Biochemist: What are the two sequences?

Structural biologist: The target, a bacterial antitoxin SocA-like Panacea domain-containing protein, is: MGYTKTNPLSVALYFLRVADKEKKPITNLKLQKLVYYAQVWHIVFHNRKLFYEPIEAWMHGPAIPTLYRRFKAFESNPIQLTGLEDIKLPFNEKEEKFLKNVWNVYGKYDAGYLEALTHSELPWQEARQGLSLGEHSSNKINLAIAKHYYARRLTASKRKNS

The starting 84-residue minibinder is: DEQKEIESYLSSSELKRIIKEAKRIALKIIKEYGIDITKYDKENQKKVKKAAEEYQKEHGLTKEFSVLVAYTIWKIILKVKEKQ

Folding the sequences together gives this model.
Amino acid sequence: MGYTKTNPLSVALYFLRVADKEKKPITNLKLQKLVYYAQVWHIVFHNRKLFYEPIEAWMHGPAIPTLYRRFKAFESNPIQLTGLEDIKLPFNEKEEKFLKNVWNVYGKYDAGYLEALTHSELPWQEARQGLSLGEHSSNKINLAIAKHYYARRLTASKRKNS
Amino acid sequence: DEQKEIESYLSSSELKRIIKEAKRIALKIIKEYGIDITKYDKENQKKVKKAAEEYQKEHGLTKEFSVLVAYTIWKIILKVKEKQ
């Protein structure tokens, strides 16, 4: 049995709490993208997963099925934290800073922009290869492909800025 | 730091411009190929995909960008359905 300190809900609760504090409520769609970007950037910068649950390539972009179902009742409305305020999160200071950095970068974009961004990126497109546009799929995003894709983009950006 | 590195990638003018351009081209394809944005069905899915691929070949667009365009068209169709 593998033990993890973190699961997708813990990462999601971090973002929901920050969003609540900043009075910028977020939808389930936006939450999926934030948790996706937290996972892939954590792998890029720290070579470790935040959680082991797979990320699937849905029509609306990367999604984690168990996390999606947890907040499905809100539909397209902002998620309310009622009943979740007191759950202890397992993040140390470095992990909290990392998650805050992800929020500072992506949290300012609306859900539709984040969806379009993931649609433009190789990791999601690769997992959707061969599917119809609206086809329901549980195909997994390959995190090794994602790591390479995003790491290479950092390298290219550094060369342009130097 | 990590935030600045990600921001440098995302603030490259190309990402925002690519998404905006995909929206512009999606609307152009809807008009030119006569895509019925009120039809949320598998036949219209195929029509959208075919139209995006034909446009891509005619205008020398990358396959990656064409995928974004096709999904951009489909999101417009989905939004029309959701307004019911």

All structures and binding effects here are computed, not measured.

Biochemist: Where does the binder sit?

Structural biologist: Its helix 1 lies against target W41, F45, V105 and Y106, and helix 2 meets target Y113, A116 and L117. Helices 3 and 4 flank the target's L133 loop, with helix 4 also reaching H119 and Q125. Each step alters the incumbent, the best design so far.

Biochemist: With K16F, I19F and V67W, does the binder hold the target more or less avidly?

Structural biologist: Far less avidly, by prediction, so the start stays. In helix 2, F16 only grazes target Y113, and F19 keeps isoleucine's partners, Y113, A116 and L117. W67 in helix 4 still meets target Q125. The larger rings find nothing new, and binder Y71 loses target M59, perhaps through crowding.

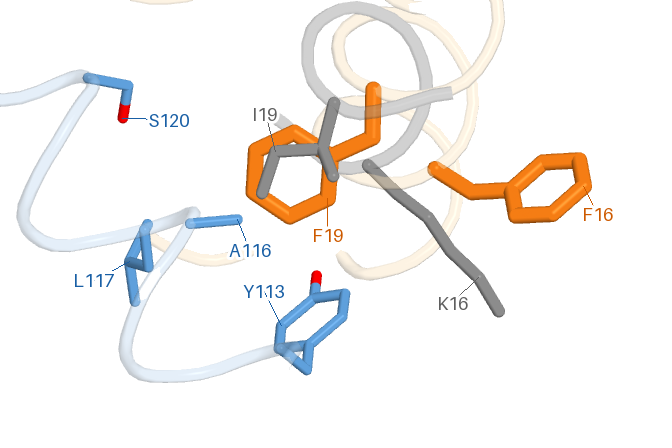
I19F and K16F near target Y113, A116 and L117, with old side chains gray, new ones orange and target residues blue. Each close-up shows one of several predicted models, with close polar atoms joined by dashes; the text counts only contacts that most of the models share.

Biochemist: Where does E7N, I19G, E64Y land relative to the incumbent?

Structural biologist: Far below it in the predictions, with no reliable placement of the binder. Previously E7 touched target V105, and E64's backbone hydrogen-bonded to target Q125. Glycine removes I19's hydrophobic side chain and tends to loosen helices, a plausible but unproven cause.

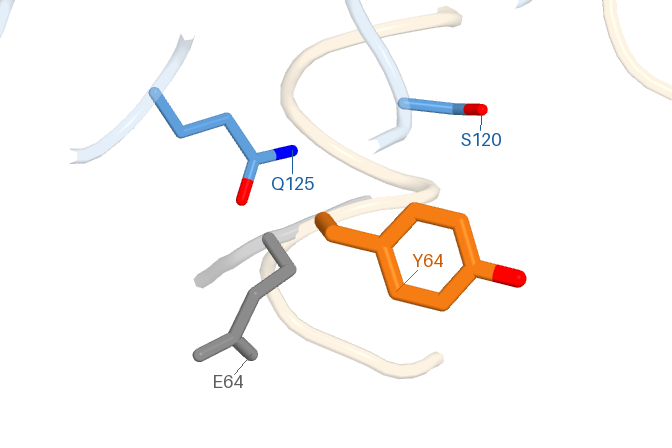
E64Y beside target S120 and Q125.

Biochemist: Would E2I, S12G and I18K make the complex more or less stable?

Structural biologist: More stable, as modelled, and all three carry forward. In helix 1, position 2 gives up hydrogen bonds to target H46 and N101 but now packs against F98 as well as F45. G12 merely brushes target K160, and K18 has no persistent partner. I infer that the aromatic patch prefers a hydrocarbon to a carboxylate.

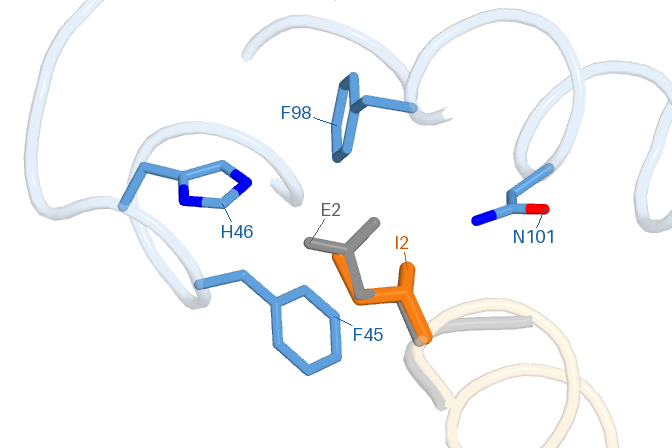
E2I with target F45, H46, F98 and N101.

Biochemist: Is binding more or less avid with G12E, Q45H and V67L?

Structural biologist: Predicted to be much less avid. E12 reaches target Y109. H45, in helix 3, turns a glancing touch into packing on target S132 and L133, with a hydrogen bond to the L133 backbone. L67 retains target Q125. These apparent gains don't explain the drop.

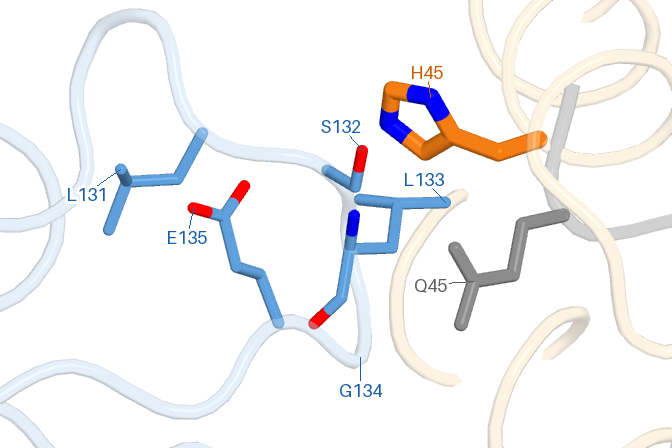
Q45H beside target residues L131 to E135.

Biochemist: Where does I2K with E7K land?

Structural biologist: Below the incumbent, computationally. K7 touches target V105 as glutamate did, but K2 loses target F98 and scarcely reaches F45. A charged tip probably suits those rings poorly.

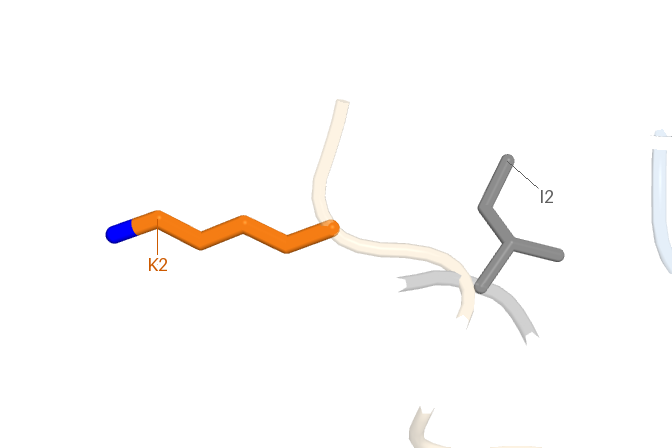
I2K, with the old binder laid onto the new pose and no target residue near enough to draw.

Biochemist: What do S8L and L68A do to the complex's stability?

Structural biologist: They raise it in the model, giving a new incumbent. Serine 8 hydrogen-bonded to target S157; leucine makes a backbone bond there and packs against S157, K158 and N161. In helix 4, A68 keeps target S120 but releases A116 and H119. Binder Y9 also gains a hydrogen bond to target Y149. Leucine's added surface may help, or alanine may let the binder settle.

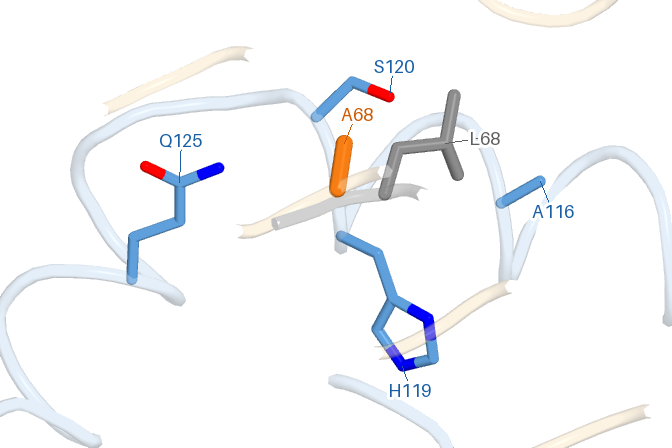
L68A with target A116, H119, S120 and Q125.

Biochemist: Do I2L and Y9F bind more or less avidly?

Structural biologist: Far less avidly, the model predicts. L2 keeps target F45 but loses F98 and N101. Y9, in helix 1, sat among target W41, Y149, Y150, R153 and L154, hydrogen-bonding to E121 and Y149. Phenylalanine lacks the hydroxyl and only skims R153 and S157, suggesting that those bonds seat the ring.

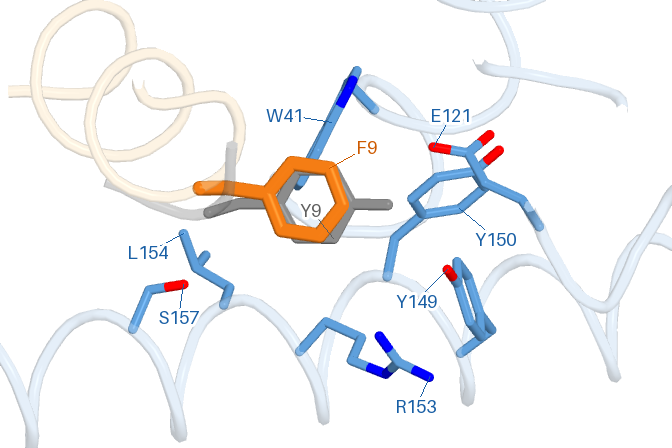
Y9F among target W41, E121, Y149, Y150, R153 and L154.

Biochemist: Where does I19V with K75M fall?

Structural biologist: On par by prediction, so the incumbent stays. V19, though smaller, preserves isoleucine's contacts. In helix 4, M75 trades a salt bridge with target E115 for packing across M59, E115 and H119, while binder Y71 and L78 lose M59. Gains and losses may cancel.

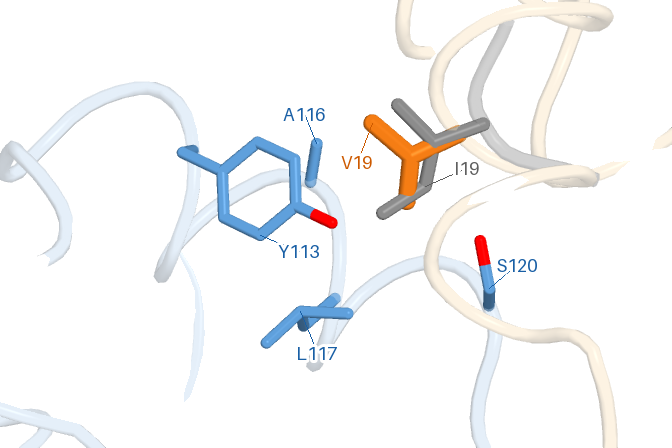
I19V against target Y113, A116 and L117.

Biochemist: Is the complex more or less stable with I2V, Y9R and K16D?

Structural biologist: Much less stable, as computed. V2 reaches only target F45. R9 retains target R153 and L154 but loses tyrosine's hydrogen bonds and aromatic neighbors, and puts a positive charge near R153. D16 swaps lysine's hold on target Y109 for a hydrogen bond to Y113. Any of these could contribute.

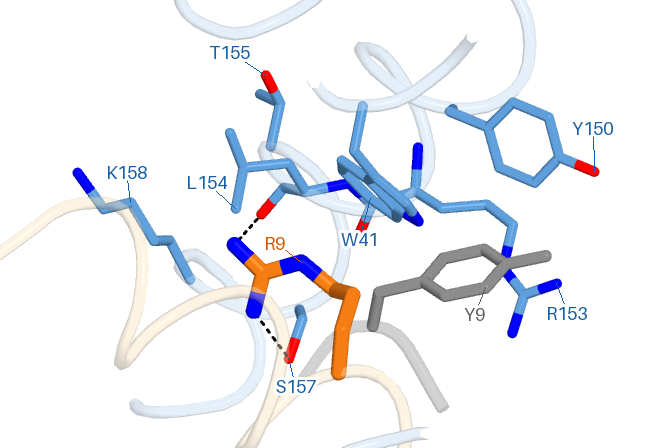
Y9R near target W41, Y150, R153 and L154.

Biochemist: How avidly does L10P, L15M, K75Y bind?

Structural biologist: Less avidly than the incumbent, in the prediction. P10 leaves target Y106 and L117 for W41, while M15, in helix 2, adds Y106 and Y109 to its L117 contact. Y75 touches target E115 without a salt bridge. The binder shifts and I2 loses its aromatic patch, possibly because proline distorts helix 1.

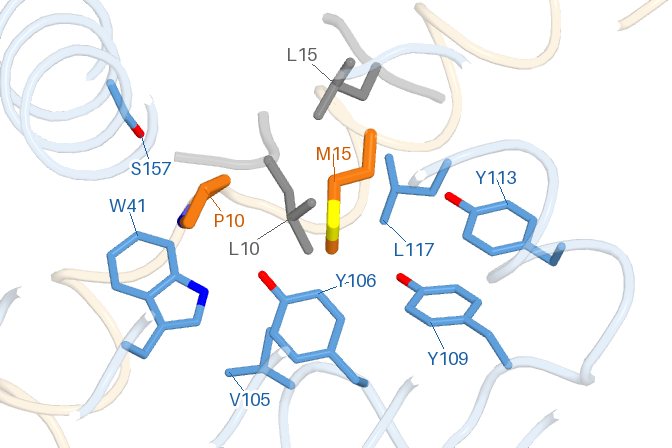
L15M and L10P near target W41, Y106, Y109 and L117.

Biochemist: And where does Q3R, L8W, Y71E land?

Structural biologist: Far below, and the model finds no trustworthy binding arrangement. Q3 hydrogen-bonded to target N104, and L8 lay against target S157, K158 and N161. Y71, in helix 4, packed among target M59, H119, W124 and L133 and hydrogen-bonded to R128. Glutamate seems a poor replacement for that ring, though the other substitutions may also hurt.

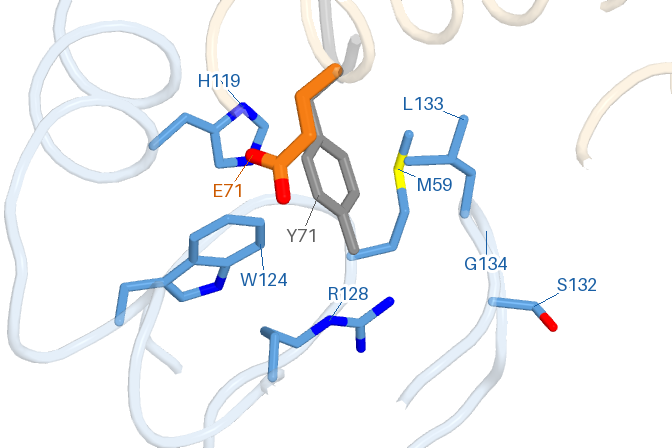
Y71E laid onto the earlier design's pose, with target M59, H119, W124, R128 and L133.

Biochemist: Would E5R and L10Q leave the complex more or less stable?

Structural biologist: Far less stable, by prediction. In helix 1, R5 still packs on target F45 and L154 but forfeits the salt bridge to K158. Q10 hydrogen-bonds to target Y106 yet loses L117. That bond probably cannot repay the lost charge pairing and hydrophobic contact.

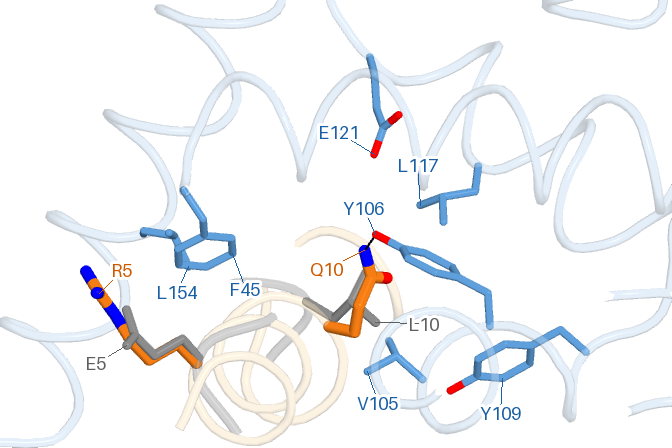
E5R and L10Q with target F45, Y106, L117 and L154.

Biochemist: Do K16R and A68Q make binding more or less avid?

Structural biologist: Less avid, as modelled. Lysine packed against and hydrogen-bonded to target Y109, whereas arginine only brushes Y109 and Y113. Q68 touches just target S120, as alanine did. Binder E5 and Y9 also lose some packing, so the extra bulk may disturb the fit.

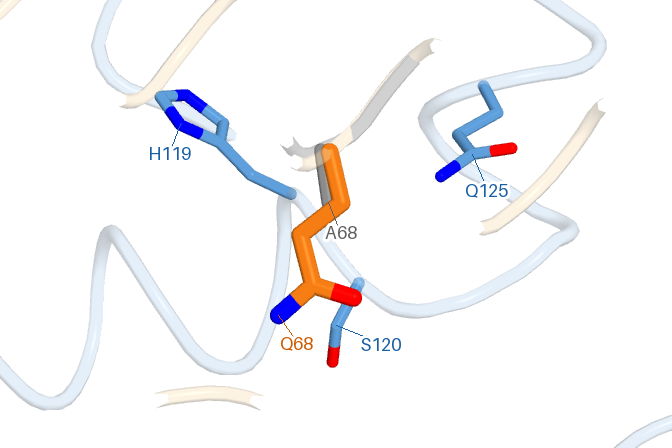
A68Q beside target H119, S120 and Q125.

Biochemist: Where does E64L with K75M land?

Structural biologist: Above the incumbent in the predictions, and both carry forward. In helix 4, L64 keeps the backbone hydrogen bond to target Q125 and adds packing on L122 and Q125. M75 exchanges the salt bridge to target E115 for packing on M59 and H119. Since K75M with I19V was roughly neutral, I suspect the leucine's hydrophobic contact, but neither substitution appears alone.

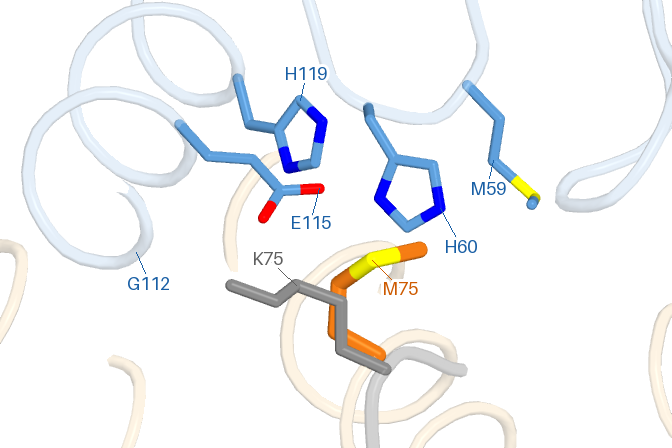
K75M with target M59, E115 and H119.

Biochemist: Is the complex more or less stable with Y9P and K16T?

Structural biologist: Computed to be much less stable. T16, like lysine in this incumbent, hardly contacts the target. P9 still touches target W41, R153 and L154 but loses Y150 and the hydrogen bonds to E121 and Y149. Binder I2 loses its partners too, consistent with proline disrupting helix 1.

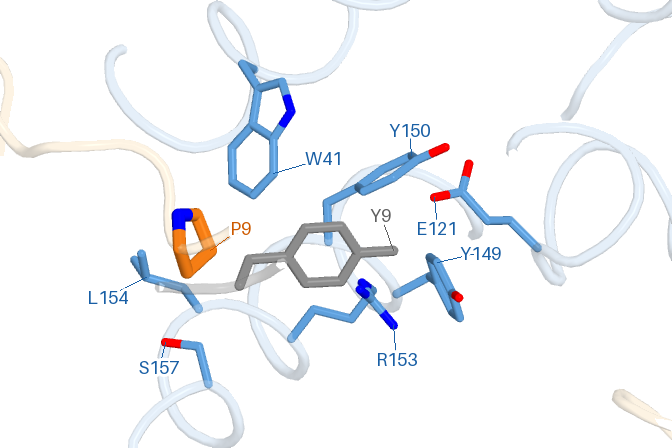
Y9P among target W41, E121, Y149, Y150, R153 and L154.

Biochemist: Which design comes out best overall?

Structural biologist: The one carrying E2I, S8L, S12G, I18K, E64L, L68A and K75M. It is predicted to bind far better than the start, with a confidently modelled interface: DIQKEIELYLSGSELKRKIKEAKRIALKIIKEYGIDITKYDKENQKKVKKAAEEYQKEHGLTKLFSVAVAYTIWMIILKVKEKQ

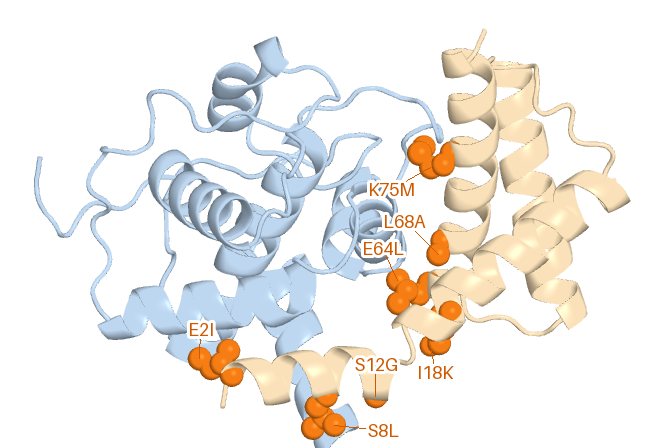
The final complex, with the target pale blue, the binder pale orange and side chains that differ from the start as orange spheres.

Biochemist: So what does this target want from a binder?

Structural biologist: The substitutions came in groups, so individual preferences are inferences. In helix 1, the predictions favor isoleucine at 2 against target F45 and F98, an acid at 5 facing K158, and hydrophobic side chains at 6, 8 and 10. They favor tyrosine at 9, where the ring packs near target W41 and the hydroxyl reaches E121 and Y149.

In helix 2, they favor aliphatic residues at 15 and 19 over target L117. In helix 4, they favor leucine at 64 beside target L122, a small residue at 68, and aromatics at 71 and 74 against the L133 loop. Methionine is accommodated at 75.

They disfavor proline in helix 1, replacing Y9, charge at 2 or 71, glycine or phenylalanine at 19, and added bulk at 67.